The site on this bacterial DUF1579 domain-containing protein poses a problem of mixed chemistry. Its strands and adjoining loops set aliphatic and aromatic side chains among hydroxyl groups and charges of both signs. A binder must cover the nonpolar patches while compensating the polar groups that it takes out of water.

Target sequence: MVGGATHDFDFNHGDWVVTNKRLVQRGANSHEWEVFTSYEKAQLWMGGMVSIDESDFPTKGFRGMSLRTYNPQKDEWAIYWINSGDGILQPPVFGRFEKGVGIFTGDDTDGDRPVKVKFHWSRTDTESPRWSQSFSYDDGNTWETNWIMEFARPE

Starting minibinder, 73 residues: SLLDMSPEDLLERVESMSDEEFDALEILAFLRPEYQQLAEALNEAVAASGRGEPQGNPLAVFNYLAGSRARAQ

The predicted pose of the binder on its target:
Amino acid sequence: MVGGATHDFDFNHGDWVVTNKRLVQRGANSHEWEVFTSYEKAQLWMGGMVSIDESDFPTKGFRGMSLRTYNPQKDEWAIYWINSGDGILQPPVFGRFEKGVGIFTGDDTDGDRPVKVKFHWSRTDTESPRWSQSFSYDDGNTWETNWIMEFARPE
Amino acid sequence: SLLDMSPEDLLERVESMSDEEFDALEILAFLRPEYQQLAEALNEAVAASGRGEPQGNPLAVFNYLAGSRARAQ
């Protein structure tokens, strides 16, 4: 059955020019940021139960893919990432949207350091959606934002 | 401090702050418990000003406020 939460990523469909702001050194209380542009092509599959994109990061020399799958039994999205540099499907983050705000959490590593991960999707009901990634190195007690994406349509 | 302001004063300050300050505040409200209370106060102030209905998710107040801001390109 199509409807409800399967429209959560409808805003993302199509082409984007993305301004990226990324912390140069994570987990070091650094305030040095790099800025670069990426280009995303996003599609909806299976009546909106799957959202997929390919992102090109030309100044960084890689491509990435986000795969987002909706689980109707849990009313929950899983979001996966693949980097062209290694082809490894990363562990997913899990979450959902409420009123154009998406909150996703999961576990990962930063080098040898275990981290908690949060994604924040915001402004998804506007012309300029925004995404950010934050890590916790202390089991969720404090958080460091390390990557921000600001989306605009081409042209 | 923003955390000590009345909802009405908070809304006025937030509407006048720079885009950079606003974007940082939104992320803090998402990440920090004390700033989540700020989002609740903002949501209350927006509703009280007659601009719309209270949002069930207070963080969505930032979507509304972001849509009303003039942004440099």

All structures and binding outcomes here are computational predictions, not measurements. The binder meets the target through helix 2, helix 4 and a loop. Each candidate carries one change and is compared with the template, the best design up to that point. Residues named with numbers up to 73 belong to the binder, and those with higher numbers to the target.

## Candidate 1: N63L

N63, in binder helix 4, hydrogen-bonds to the target backbone at K99, G100 and R123 and to D125, and rests against R123 and D125. The predicted verdict on N63L is an impaired binder. No reliable complex emerges, plausibly because leucine, though similar in size, cannot make the amide's hydrogen bonds.

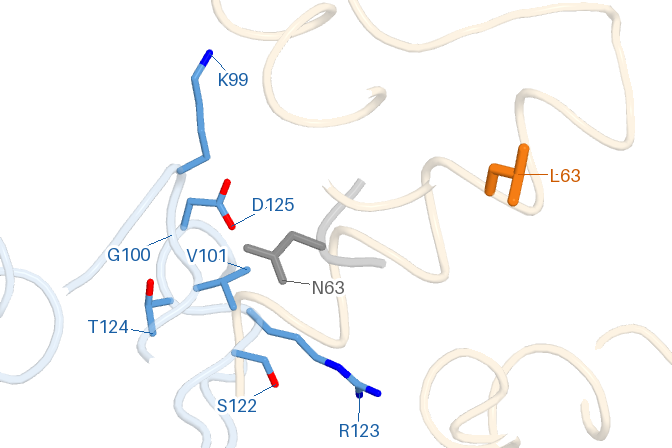
N63L laid onto the template's pose near target G100, R123 and D125, with the old side chain gray, the new one orange and target residues blue. Each close-up shows one of several predicted models, with close polar atoms joined by dashes; the text follows the consensus of the predictions, so the two can differ.

## Candidate 2: I27E

I27, in binder helix 2, lies against target I148. Taken on its own, I27E appears to disfavor binding in the model. The glutamate cannot be placed with confidence, but putting a charge against an aliphatic side chain probably carries a desolvation cost.

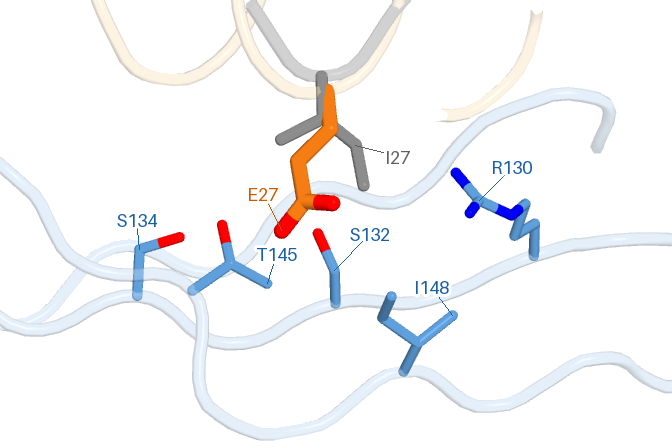
I27E overlaid on the template's pose, with target R130, T145 and I148.

## Candidate 3: N63S

N63S puts a short hydroxyl side chain in place of the amide that bonds to the target backbone and D125. Its predicted effect on binding is detrimental. The binding mode is uncertain. Polarity alone seems insufficient, and serine may be too short to bridge the target loops.

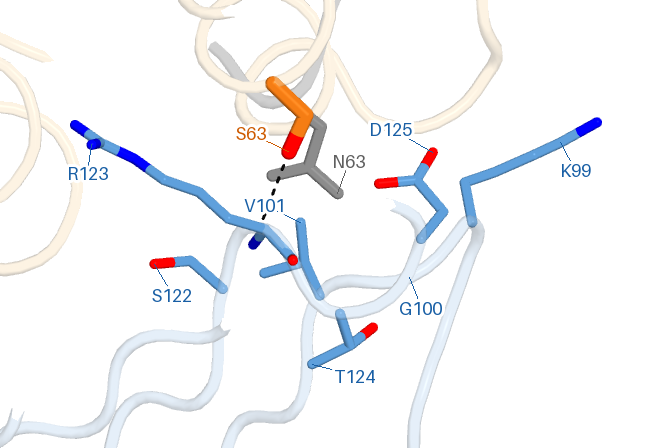
N63S among target K99, G100, R123 and D125.

## Candidate 4: E26Q

E26, in helix 2, contacts target H120, hydrogen-bonds to S122 and forms a salt bridge with R123. For E26Q, the computed verdict is impaired binding. The model settles on no dependable arrangement. Because glutamine keeps nearly the same shape, the missing negative charge is the likely cause.

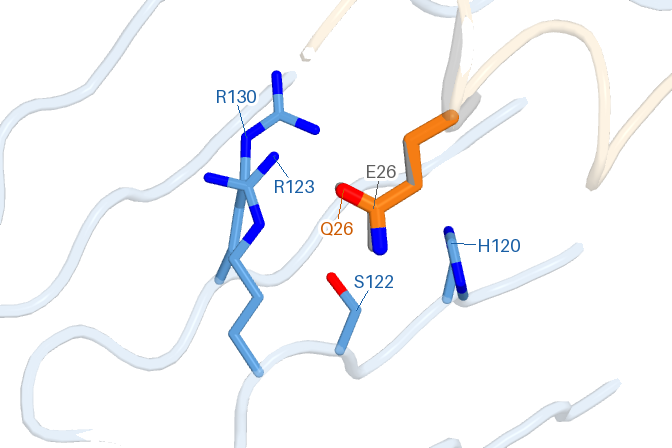
E26Q superposed on the template's pose beside target H120, S122, R123 and R130.

## Candidate 5: F30M

The ring of F30, in helix 2, sits on target strand residues I103, K118, F119 and H120. By itself, F30M is predicted to disfavor binding. Its contacts are unresolved, although a flexible thioether may cover this patch less well than a flat, rigid ring.

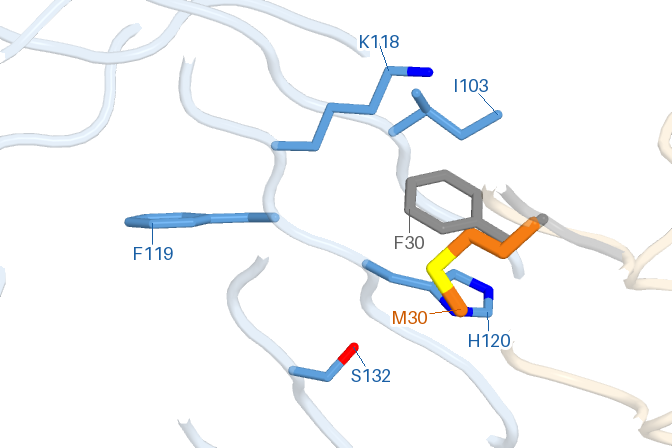
F30M laid onto the template's pose, with target I103, K118, F119 and H120.

## Candidate 6: E26A

E26A trims to a methyl group the side chain that reaches target H120, S122 and R123. The modelled effect on binding is unfavorable. No well-defined complex results, presumably because alanine offers neither a hydrogen-bond acceptor for the serine nor a countercharge for the arginine.

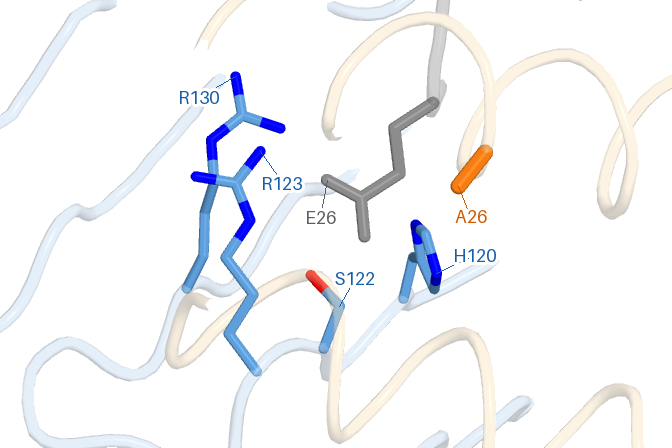
E26A overlaid on the template's pose near target H120, S122 and R123.

## Candidate 7: A66Y

A66, in helix 4, sets its methyl group against target R123. The A66Y variant is entered as a weaker predicted binder. Its docking is uncertain, and one possibility is that the phenol ring is too bulky to let the helix approach as closely.

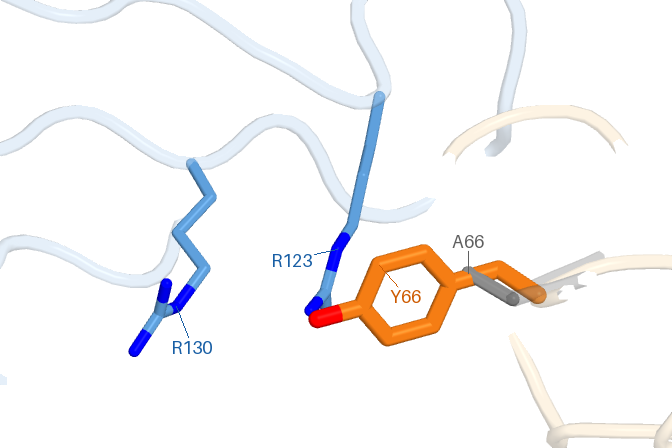
A66Y superposed on the template's pose beside target R123 and R130.

## Candidate 8: L31H

L31, in helix 2, leans on target S134 and W143. In isolation, L31H appears to lower predicted binding. The model gives no trustworthy contacts for the histidine, whose rigid ring may fit this space poorly or present its polar atoms at unsuitable angles.

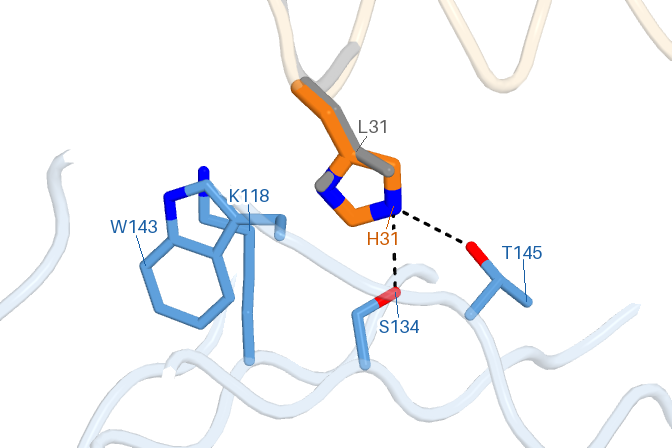
L31H with target K118, S134, W143 and T145.

## Candidate 9: L31N

L31N replaces the leucine next to target S134 and W143 with an amide of similar size. The predicted verdict is a greatly improved binder, and this candidate becomes the template.

N31 stays against W143 and hydrogen-bonds to target K118 and T145, while the backbone of binder F30 gains a hydrogen bond to K118. The likely advantage is that asparagine occupies roughly the same space as leucine and also satisfies the surrounding polar groups, which a hydrocarbon cannot do.

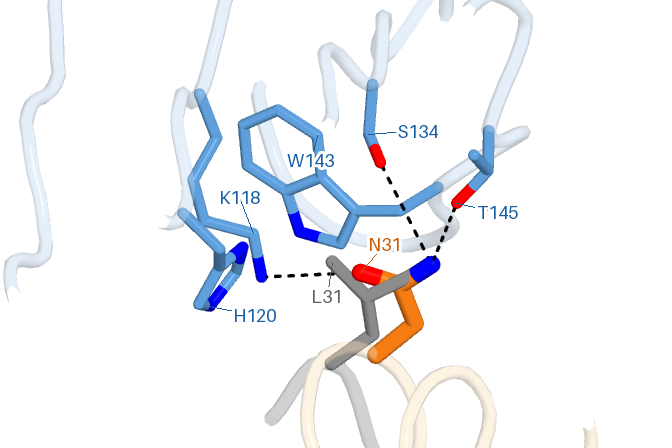
L31N among target K118, H120, S134, W143 and T145.

## Candidate 10: F30Y

In the new template, F30 rests on target H120 and bonds to K118 through its backbone. Taken alone, F30Y is predicted to disfavor binding strongly. No convincing complex is obtained. The only addition is a hydroxyl, which suggests that the tip of the ring lacks room or a suitable partner for one.

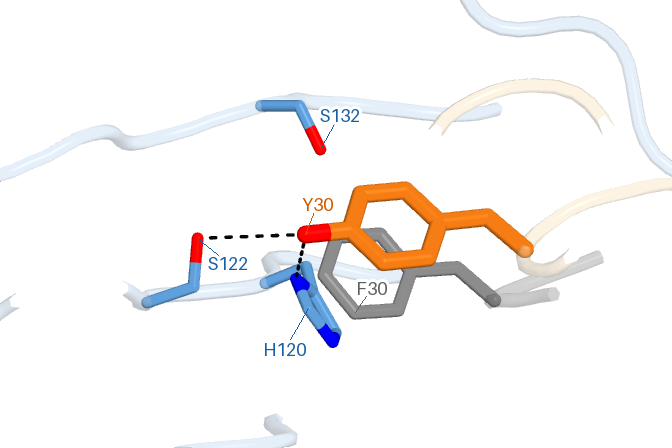
F30Y beside target H120, S122 and S132.

## Candidate 11: Q55S

Q55, in a binder loop, only grazes target K99. The computed effect of Q55S on binding is favorable, and the change joins L31N in the template. Serine makes equally marginal contact with K99, so the contacts do not explain the gain.

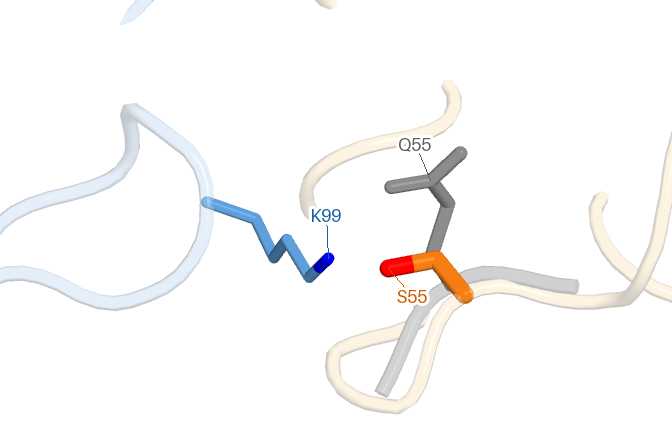
Q55S next to target K99.

## Candidate 12: E26Y

E26Y substitutes an aromatic ring for the carboxylate that hydrogen-bonds to target S122 and pairs with R123. The modelled verdict is a severely impaired binder. The tyrosine has no reliable placement. As with glutamine and alanine, loss of the charge is a probable cause, perhaps compounded here by bulk.

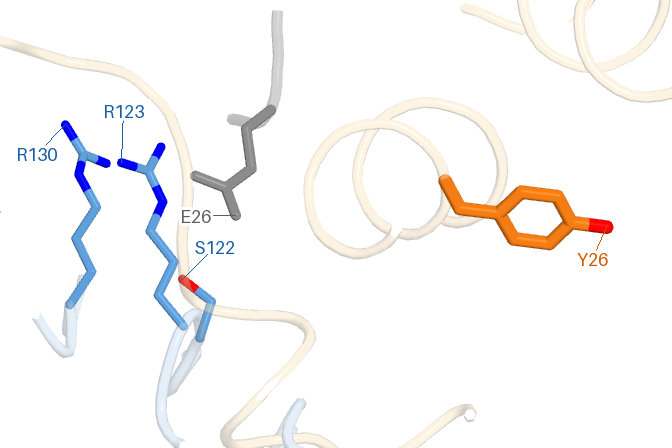
E26Y laid onto the template's pose, with target S122, R123 and R130.

## Candidate 13: S55E

S55 lies at the very edge of contact with target K99. On its own, S55E appears to reduce predicted binding sharply.

The glutamate nevertheless lies against K99 and forms a salt bridge with it, while binder N63 loses its hydrogen bond to target D125. The new ion pair may come at the expense of how helix 4 is seated, although these contacts do not clearly account for so large a drop.

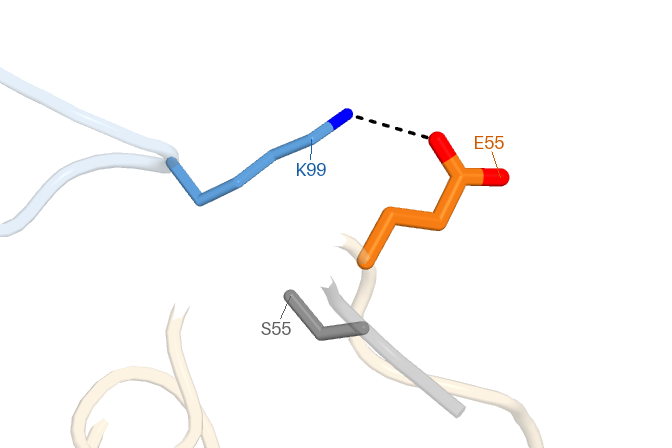
S55E next to target K99.

## Candidate 14: N31G

N31G removes the side chain that bonds to target K118 and T145 and touches W143. Its predicted effect on binding is highly detrimental. The complex is poorly defined. Glycine can replace none of these side-chain interactions, and its flexibility may also loosen helix 2.

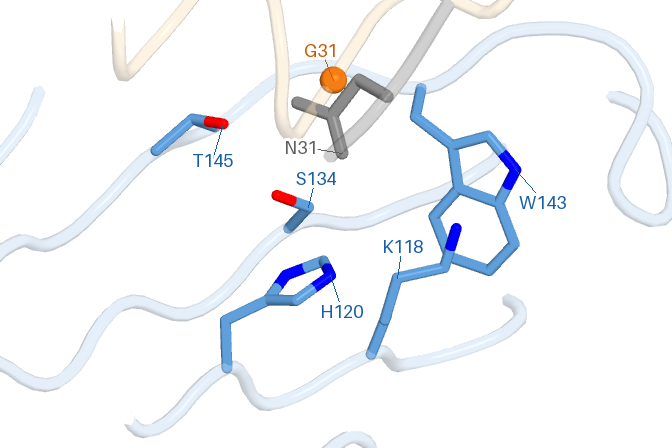
N31G with target K118, S134, W143 and T145.

## Candidate 15: N63D

In the current template, N63 hydrogen-bonds to target D125 and to the backbone of G100 and R123, and lies against R123. The verdict on N63D is a much weaker predicted binder.

No dependable geometry emerges. Aspartate keeps the shape of asparagine but lacks its side-chain hydrogen-bond donor, and it would bring a negative charge close to D125. Together with the leucine and serine results, this points to a need for a donor of the appropriate reach.

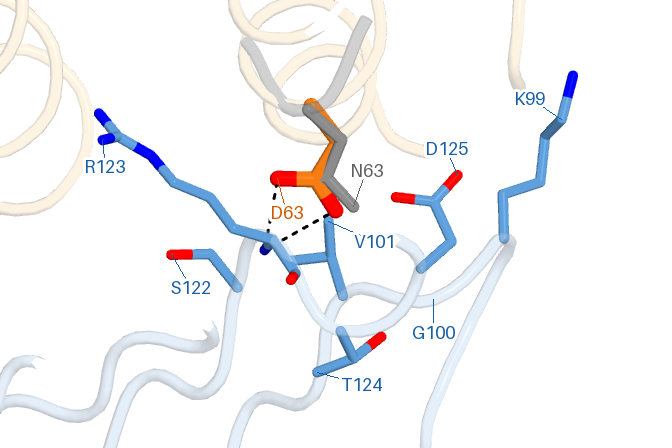
N63D among target G100, R123, T124 and D125.

## Candidate 16: F30L

The F30 ring now contacts target H120 and S122, and its backbone bonds to K118. Considered alone, F30L appears to disfavor binding in the model.

Leucine keeps the backbone bond and lies against K118 and H120, and binder E26 gains contact with H120. However, binder N63 loses its packing against target R123 and its hydrogen bond to D125. Hydrophobicity alone therefore seems insufficient, and the shape of the phenyl ring may help to position the rest of the interface.

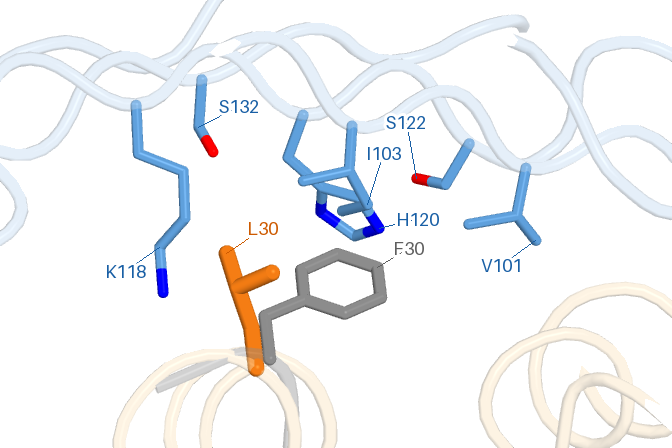
F30L with target I103, K118, H120 and S122.

## Candidate 17: N31D

N31D puts a carboxylate in place of the amide that bonds to target K118 and T145 beside W143. The computed effect on binding is detrimental.

D31 still touches W143 and hydrogen-bonds to target S134 and to both the side chain and backbone of T145, but it makes no bond to K118 despite their opposite charges. That loss, or the cost of partly burying a charge, may outweigh the new bonds.

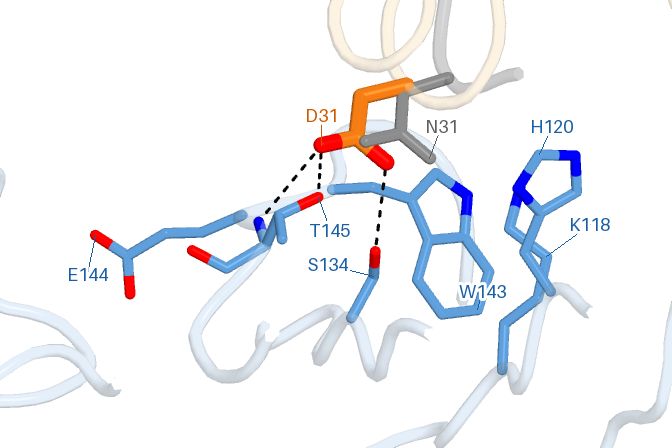
N31D among target K118, S134, W143 and T145.

## Candidate 18: G67K

G67, in helix 4, makes only glancing contact with target T126. The predicted verdict on G67K is an improved binder, and the change is kept.

K67 forms a salt bridge with target D125 and lies along T126. In helix 2, E26 gains contact with H120 and I27 with I148, while F30 exchanges S122 for I103. The lysine probably helps by reaching an acidic loop that glycine cannot engage, and the adjusted packing may contribute.

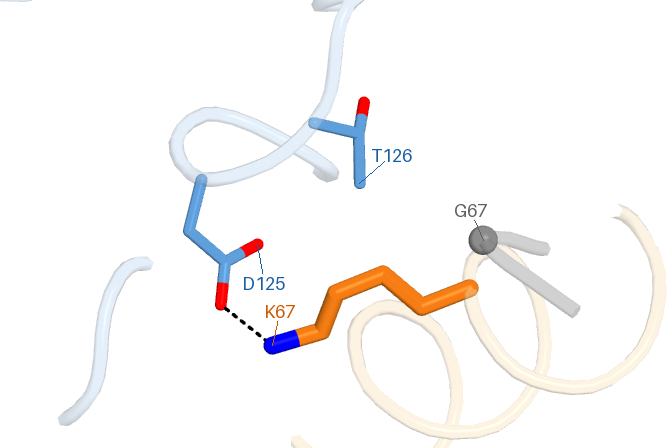
G67K beside target D125 and T126.

## The best design and what the target favors

The best design of the series is L31N/Q55S/G67K. Its interface is modelled with confidence, and it is predicted to bind far better than the starting design.

Final sequence: SLLDMSPEDLLERVESMSDEEFDALEILAFNRPEYQQLAEALNEAVAASGRGEPSGNPLAVFNYLAKSRARAQ

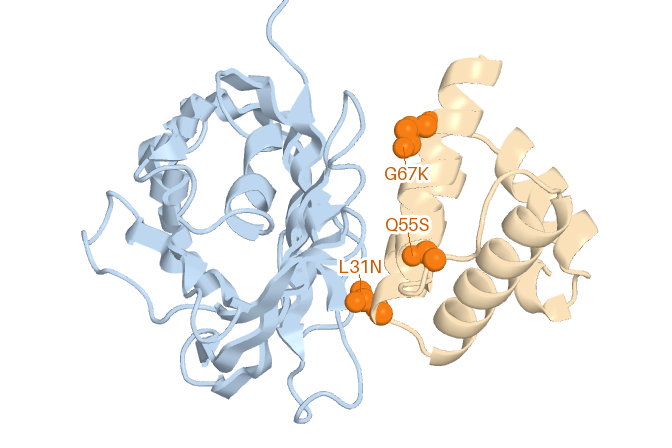
The whole final complex, with the target pale blue, the binder pale orange and the side chains of L31N/Q55S/G67K as orange spheres.

Along binder helix 2, the predictions favor a progression from acidic to nonpolar to neutral polar side chains. D23 and E26 pair with target R123 and R130, and E26 also bonds to S122. I27 covers I148, and an unsubstituted phenyl ring at position 30 lies over I103, K118 and H120. Position 31 does best with a compact, uncharged amide that bonds to K118 and T145 while touching W143.

On helix 4, they favor asparagine at 63 to bond with the target's loop backbone and D125, a small residue at 66 against R123, and lysine at 67 to pair with D125. Serine is preferred at loop position 55, for reasons the contacts leave open. Binder F22, N57, L59 and A60 also touch the target but, like D23, are not varied here.

The predictions argue against neutral replacements for E26, acids at 27, 31, 55 or 63, leucine or serine at 63, and tyrosine at 30 or 66. They also disfavor methionine or leucine at 30, and histidine or glycine at 31. An added salt bridge or hydrogen bond does not ensure better predicted binding, and is best judged together with the contacts that are lost when it forms.